The starting design was a 123-residue nanobody directed against a nuclear transport factor 2 family protein from Rothia, and it rested on the target through all three complementarity-determining regions (CDRs). All structures and outcomes described here were computed rather than measured, and may not reflect real binding.

Target sequence: MTPDQKLATRFEELIGYIGENNQHLIIEFLTGDFQLTLPNGAVKTAQEWIDDLDEDLFDLDEATLEDIATTAAEETGSATAQVQLVGTAYEQDVTGPHRFEATFTWTFSDWFIKSLKIIRV

Starting nanobody: QVQLQESGGGLVQAGGSLRLSCTTSGRTDRIRVYSWFRQAPGEEREFVGAILRRNDNPDYADSVKGRFTISRDNAKNTFYLQMNSLKTEDTAVYYCAAERMYSGYGPEDFDYWGQGTQVTVSS

The predicted pose of the binder on its target:
Amino acid sequence: MTPDQKLATRFEELIGYIGENNQHLIIEFLTGDFQLTLPNGAVKTAQEWIDDLDEDLFDLDEATLEDIATTAAEETGSATAQVQLVGTAYEQDVTGPHRFEATFTWTFSDWFIKSLKIIRV
Amino acid sequence: QVQLQESGGGLVQAGGSLRLSCTTSGRTDRIRVYSWFRQAPGEEREFVGAILRRNDNPDYADSVKGRFTISRDNAKNTFYLQMNSLKTEDTAVYYCAAERMYSGYGPEDFDYWGQGTQVTVSS
Repeated sequence: MTPDQKLATRFEELIGYIGENNQHLIIEFLTGDFQLTLPNGAVKTAQEWIDDLDEDLFDLDEATLEDIATTAAEETGSATAQVQLVGTAYEQDVTGPHRFEATFTWTFSDWFIKSLKIIRV
Repeated sequence: QVQLQESGGGLVQAGGSLRLSCTTSGRTDRIRVYSWFRQAPGEEREFVGAILRRNDNPDYADSVKGRFTISRDNAKNTFYLQMNSLKTEDTAVYYCAAERMYSGYGPEDFDYWGQGTQVTVSS
């Protein structure tokens, strides 16, 4: 699998784990400087997001991937996806269509996510 | 809290081999990266290599590629540095280190450190 093909696969896998609130698998994707930007504009560090998942503050029932686009360079990548969410995040109902925007870095012969922005459409 | 303890250091002749061990204990469930560093007298700590919890694709400093191998034994909570074809310039104190999430190869990027074990390579 080429780095280009692997980027799409890794993003699809991450979106699936997010829809399952699987912090144990989500953490495997994160860099130490990772930032999550929520639909309301709030920003979470990797540690804050993982702790929030442990406390059910970010609590999705489902994330369904409908479209994905990736661009991979030698050491960096970017991705966007259209994702249908079902659930609650930080006491808000986030059910409905969203756009995920992500950046990645290539190291250890794999992709790790540096940023994820979740945008309500 | 995570504790790291190195073992296996010692004196070895150039061209020889040595295997270092790092035993981990405590709250290791959030550790993502296990690494080896070394420090020769009068020098900065130098990255040697690292292995991820997620995959078995270690990364190495150019100076040790092909000679050193990092591996893990998850059942023993231990990771290793196999050092082959040793040179006198490999003489250093070797440290194991761990971090919760990958953020780089600098010493400042690692959360937890062992106390070090001396490796001396004689000519």

Residues were numbered sequentially along each chain, not by an antibody scheme. The binder's Ala50, Leu52, Asp59, Tyr102 and Tyr105 gathered around target Phe108. From CDR3, Met101 lay against target Ile27, Leu30, Thr31, Gly32 and Ala46. Binder Arg30, Arg32 and Arg54 formed salt bridges with target Asp51, Glu28 and Asp110, respectively. Each variant was made from, and compared with, the best design so far, termed the working design.

The first variant changed Arg30 to Tyr in CDR1, replacing the partner of target Asp51. Introduced into this binder, the replacement was predicted to be neutral for binding, and it was not kept. The tyrosine found no stable contact, and binder Arg54 lost its hydrogen bond to the target Trp111 backbone. The salt bridge to Asp51 apparently contributed little.

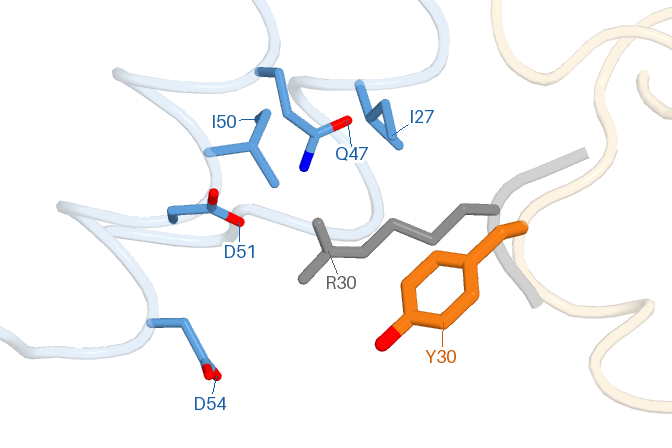
Arg30 to Tyr, with the old side chain in gray, the new one in orange, and target residues including Gln47, Ile50 and Asp51 in blue. These views use one predicted model apiece and draw its polar contacts as dashes; the text follows the consensus of the predictions, so the two can differ.

Asn57 to Asp was combined with Tyr102 to Phe. The asparagine had touched target Ser109, while the tyrosine had lain against target Thr107 and Phe108 and shared a backbone hydrogen bond with Gly32. In this variant, predicted recognition of the target was poorer. No reliable binding arrangement emerged, and the effects of the two replacements could not be separated.

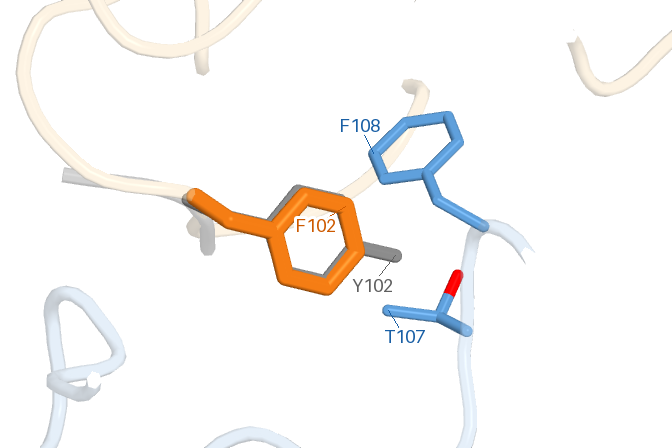
Tyr102 to Phe beside target Thr107 and Phe108.

Asn55 to Gly removed a CDR2 side chain that only grazed target Phe108 and Asp110. Against the working design, modelled binding was weaker. The binder could no longer be placed with confidence, possibly because glycine loosened the loop carrying its Arg54.

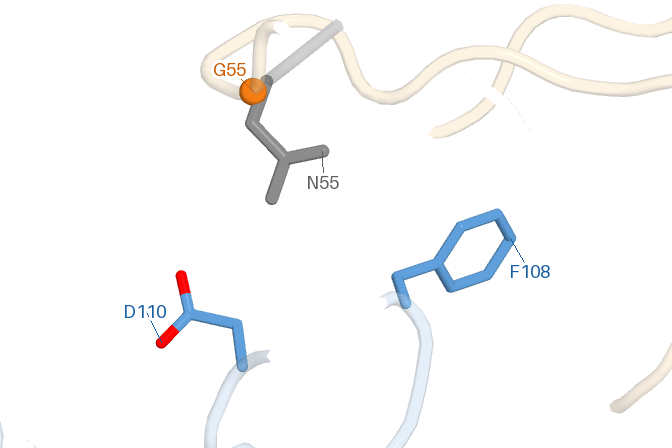
Asn55 to Gly near target Phe108 and Asp110.

The next variant paired Ile51 to Leu, at the margin of target Phe108, with Tyr102 to Arg, which replaced the ring lying on target Thr107 and Phe108. Compared with the working design, it showed a predicted loss of affinity. Its position on the target was uncertain. A charged side chain may have suited the aromatic surface poorly, although the leucine could also have contributed.

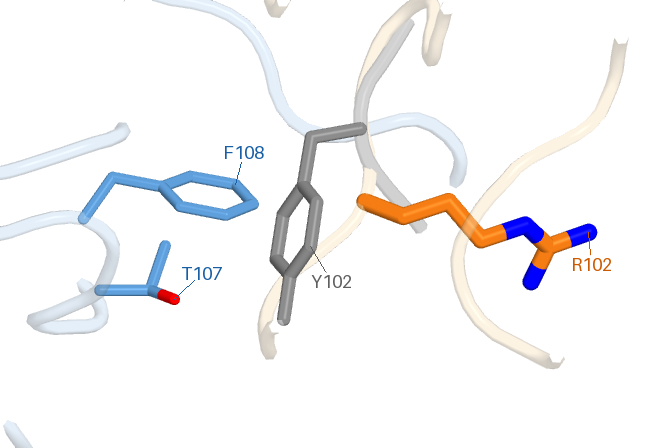
Tyr102 to Arg beside target Thr107 and Phe108.

Arg54 to Tyr was tried with Asn57 to Asp, the position next to target Ser109. Besides pairing with target Asp110, the arginine had contacted Glu28, Phe112 and the Trp111 backbone, close to the like charge of Arg10. In terms of predicted binding, the pair was inferior to the working design. No dependable pose was found, plausibly because the arginine's contacts were forfeited, though neither replacement was isolated.

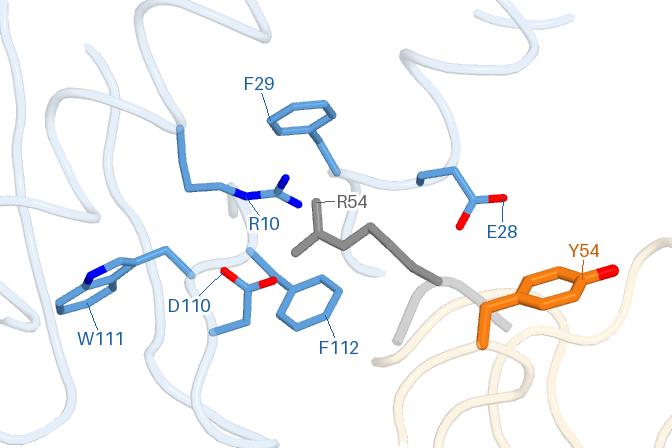
Arg54 to Tyr among target Arg10, Glu28, Asp110, Trp111 and Phe112.

Asn57 to Tyr enlarged the residue that touched target Ser109. Modelled engagement with the target faded. The complex was poorly defined, so crowding by the ring remained only a possible explanation.

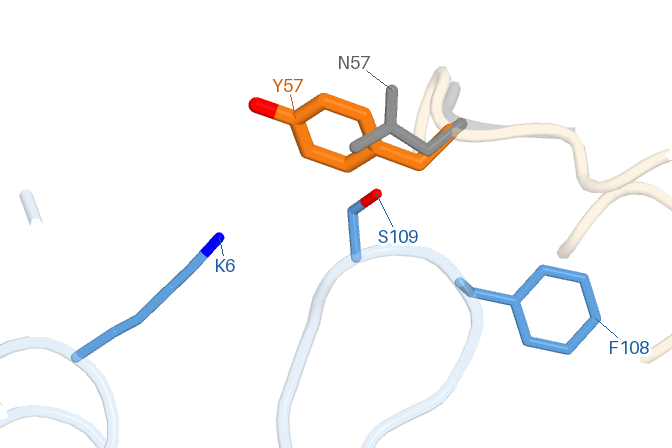
Asn57 to Tyr near target Lys6, Phe108 and Ser109.

Tyr105 to Phe removed the hydroxyl from a CDR3 residue that hydrogen-bonded to target Thr107 and leaned on Phe108. The replacement was computed to be neutral for binding and was not retained. The ring still met Phe108, suggesting that the lost hydrogen bond was dispensable.

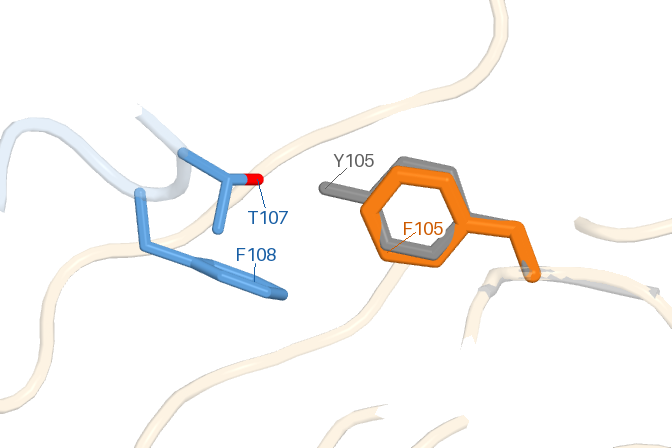
Tyr105 to Phe beside target Thr107 and Phe108.

Asp59 to Met altered another neighbor of target Phe108. Recognition of the target was predicted to be poorer. No trustworthy pose was available to explain why, but added hydrophobicity alone did not appear to help here.

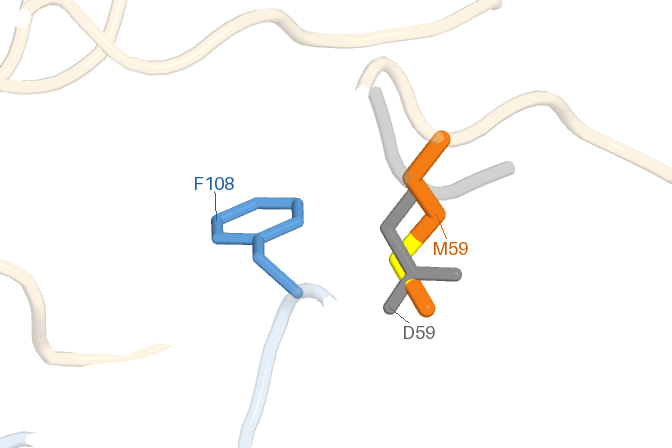
Asp59 to Met beside target Phe108.

Asp59 to Ile, at the same contact, was combined with Ser103 to Glu, where the serine had brushed target Gly32. Predicted binding was about equivalent to that of the working design, which stayed unchanged. The isoleucine rested on target Phe108, and the glutamate hydrogen-bonded to the Gly32 backbone but approached the like charge of target Asp33. Binder Arg53 gained a salt bridge to target Glu28, while binder Leu52 left target Phe112. These gains and losses may have cancelled.

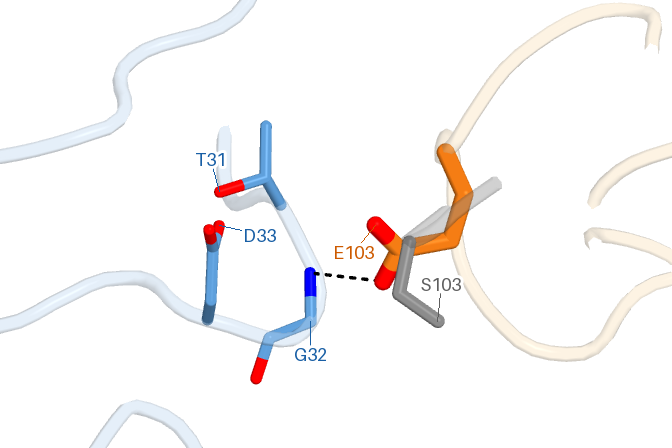
Ser103 to Glu near target Thr31, Gly32 and Asp33.

Asn57 to Asp was next paired with Tyr105 to Ile, changing the residues that contacted target Ser109 and target Thr107 and Phe108, respectively. This binder showed a predicted gain in affinity and became the working design. Ile105 retained the Phe108 contact, Asp57 had no consistent partner, and binder Leu52 parted from target Phe112. The pose also shifted, so that binder Tyr102 lay against target Glu28 and Phe112 and hydrogen-bonded to the former. The smaller isoleucine may have permitted this resettling, but the gain could be assigned only to the pair.

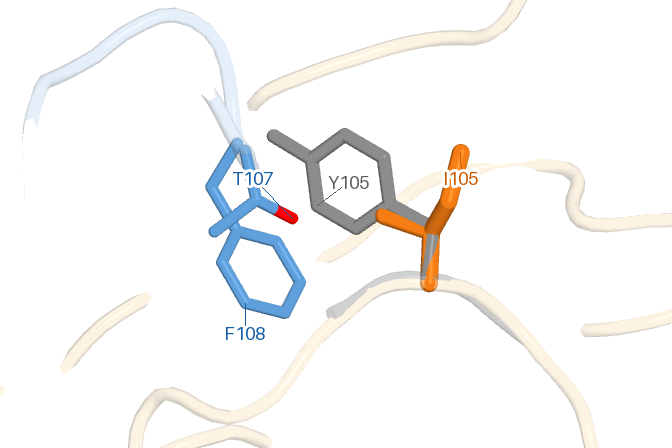
Tyr105 to Ile beside target Thr107 and Phe108, with the old binder laid onto the new pose.

On this background, Arg30 to Ser was combined with Ile105 to Leu. The arginine by then only skimmed target Gln47, whereas the isoleucine sat on target Phe108. For binding, the variant was predicted to be far inferior to the working design. Ser30 made no lasting contact, and Leu105 still touched Phe108. Binder Leu52, Asp57 and Met101 gained contacts, but Val33 left target Phe108, and Asp59 and Tyr102 lost hydrogen bonds to target Ser109 and Glu28. Leucine's different branching may have disturbed the fit, although an effect of the serine was not excluded.

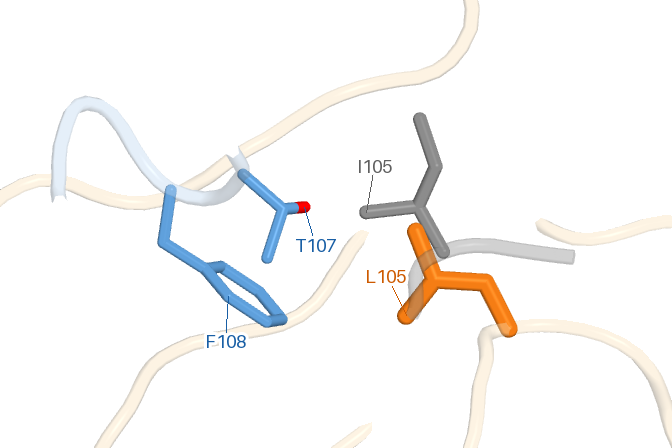
Ile105 to Leu beside target Thr107 and Phe108.

Tyr102 to Phe was then made alone, at the ring that contacted target Phe112 and hydrogen-bonded to Glu28. Predicted engagement fell sharply. The binder had no well-defined placement, and because only a hydroxyl had been removed, the bond to Glu28 was probably important.

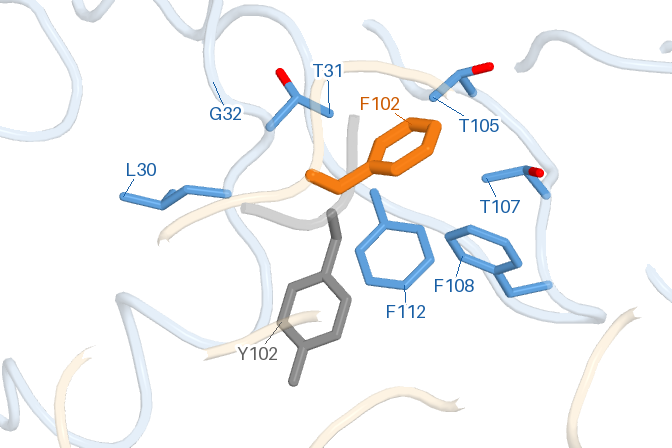
Tyr102 to Phe among target Leu30, Thr31, Gly32, Phe108 and Phe112.

Arg54 to Ser shortened the residue that paired with target Asp110, lay against Glu28 and Phe112, and hydrogen-bonded to the Glu28 and Trp111 backbones. The replacement was a large setback for modelled binding. No credible pose remained, and serine was presumably too short to span these partners, besides lacking the charge.

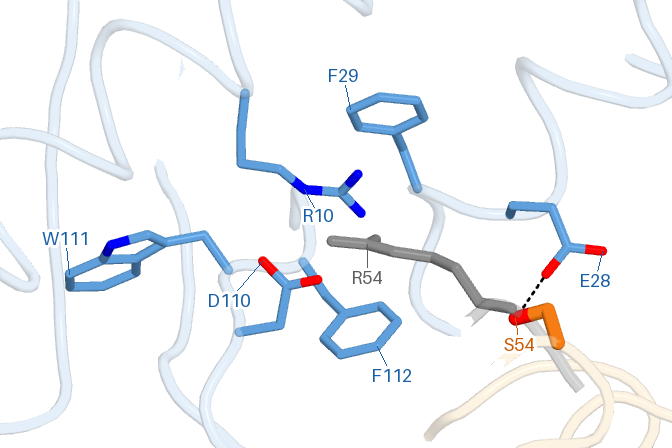
Arg54 to Ser among target Arg10, Glu28, Asp110, Trp111 and Phe112.

Arg54 to Asp reversed the charge within the same network, near target Arg10. Predicted recognition was far poorer. The pose was again unresolved. Any attraction to Arg10 was probably outweighed by lost contacts and repulsion from target Glu28 and Asp110.

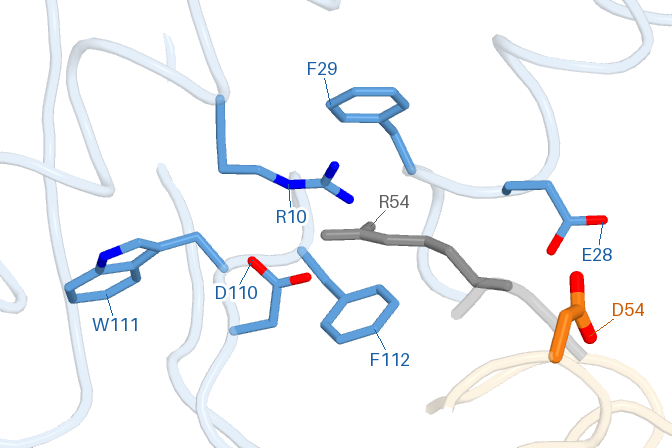
Arg54 to Asp among target Arg10, Glu28, Asp110, Trp111 and Phe112.

Met101 to Tyr replaced a flexible side chain then lying on target Leu30, Thr31 and Gly32. Computed binding was far stronger, and the variant became the working design. The tyrosine kept those contacts, extended to target Ile27 and Ala46, and hydrogen-bonded to Gln47. Binder Tyr102 gained a backbone-to-backbone hydrogen bond with target Leu30, while binder Arg54 no longer leaned on target Glu28. The broad, rigid ring probably filled this patch better while presenting its hydroxyl to a polar edge.

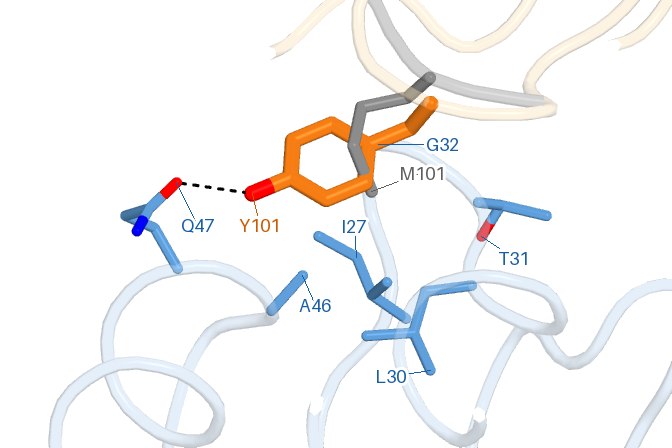
Met101 to Tyr among target Ile27, Leu30, Thr31, Gly32, Ala46 and Gln47.

With Tyr101 in place, Tyr102 to Phe was repeated at a residue that now contacted target Glu28, Leu30 and Phe112. The binder showed a large predicted loss of affinity. It could not be positioned reliably, suggesting that the new neighbor did not compensate for the missing hydroxyl.

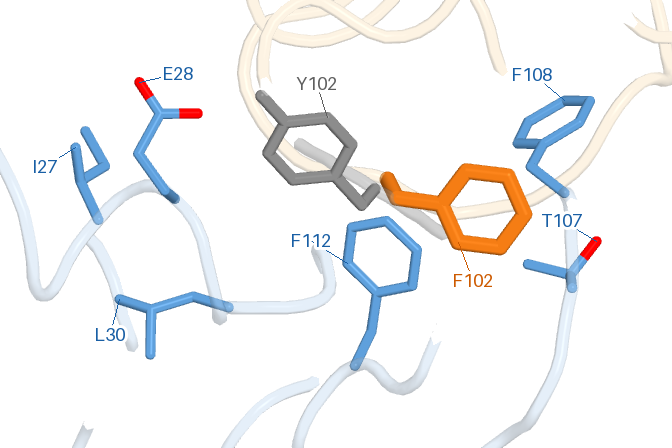
Tyr102 to Phe among target Ile27, Glu28, Leu30, Phe108 and Phe112.

Arg54 to Glu put an acid in place of the residue holding target Asp110, Trp111 and Phe112. In predicted binding, this variant was far inferior to the working design. The glutamate kept none of those contacts and sat near target Glu28, where repulsion likely added to the cost.

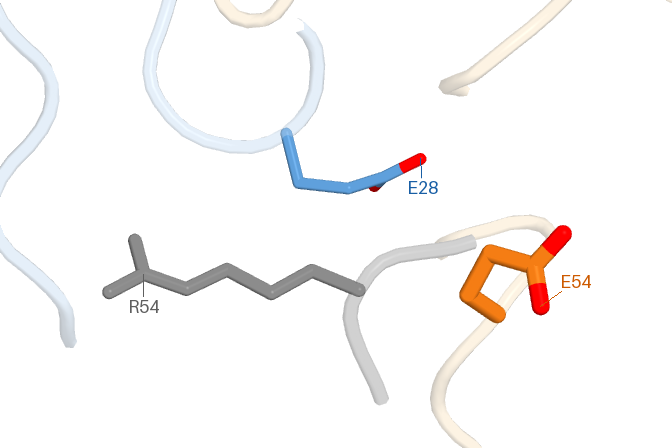
Arg54 to Glu near target Glu28, with the old binder laid onto the new pose.

Arg54 to Tyr was combined with Tyr102 to Met. Both old residues had touched target Phe112, with polar links that included Asp110 and Glu28, respectively. Modelled engagement weakened greatly. Both new residues still met Phe112, Tyr54 hydrogen-bonded to Asp110, and Met102 kept the backbone bond to target Leu30. These contacts apparently could not replace the salt bridge and the bonds to target Trp111 and Glu28, though each replacement's share was unknown.

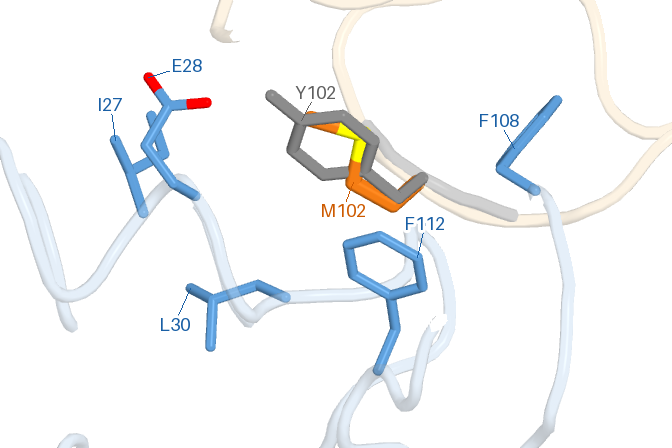
Tyr102 to Met among target Ile27, Glu28, Leu30, Phe108 and Phe112.

The best design overall carried Asn57 to Asp, Met101 to Tyr and Tyr105 to Ile. It was predicted to bind far better than the starting design, with a confidently modelled interface.

Final nanobody: QVQLQESGGGLVQAGGSLRLSCTTSGRTDRIRVYSWFRQAPGEEREFVGAILRRNDDPDYADSVKGRFTISRDNAKNTFYLQMNSLKTEDTAVYYCAAERYYSGIGPEDFDYWGQGTQVTVSS

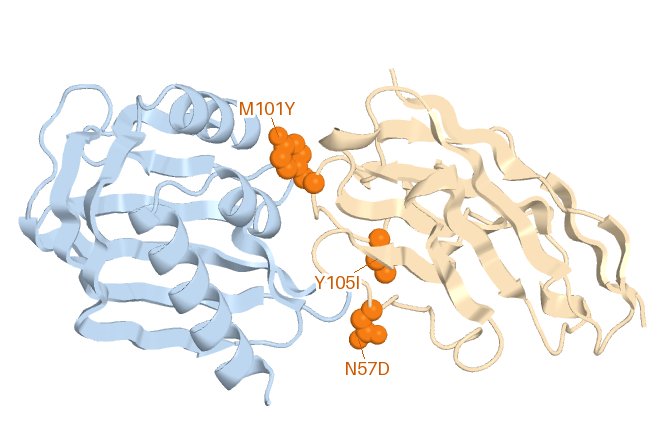
The final complex, with the target in pale blue, the binder in pale orange, and side chains differing from the start as orange spheres.

The predictions favored an interface carried by binder positions 54, 101 and 102. Position 54 called for arginine, long and positive enough to reach target Asp110, Trp111 and Phe112. Position 101 favored tyrosine, covering the target patch around Leu30 and bonding to Gln47, and position 102 a tyrosine whose hydroxyl could reach target Glu28. In support, binder Arg32 paired with Glu28, and binder Val33, Ala50, Leu52, Asp59 and Ile105 enclosed target Phe108, with the isoleucine favored in the company of Asp57. The predictions argued against short or acidic residues at 54, loss of the hydroxyl at 102 and, in the starting design, glycine at 55, tyrosine at 57 or methionine at 59. Leucine at 105 was also suspect, although it was tested only alongside another replacement.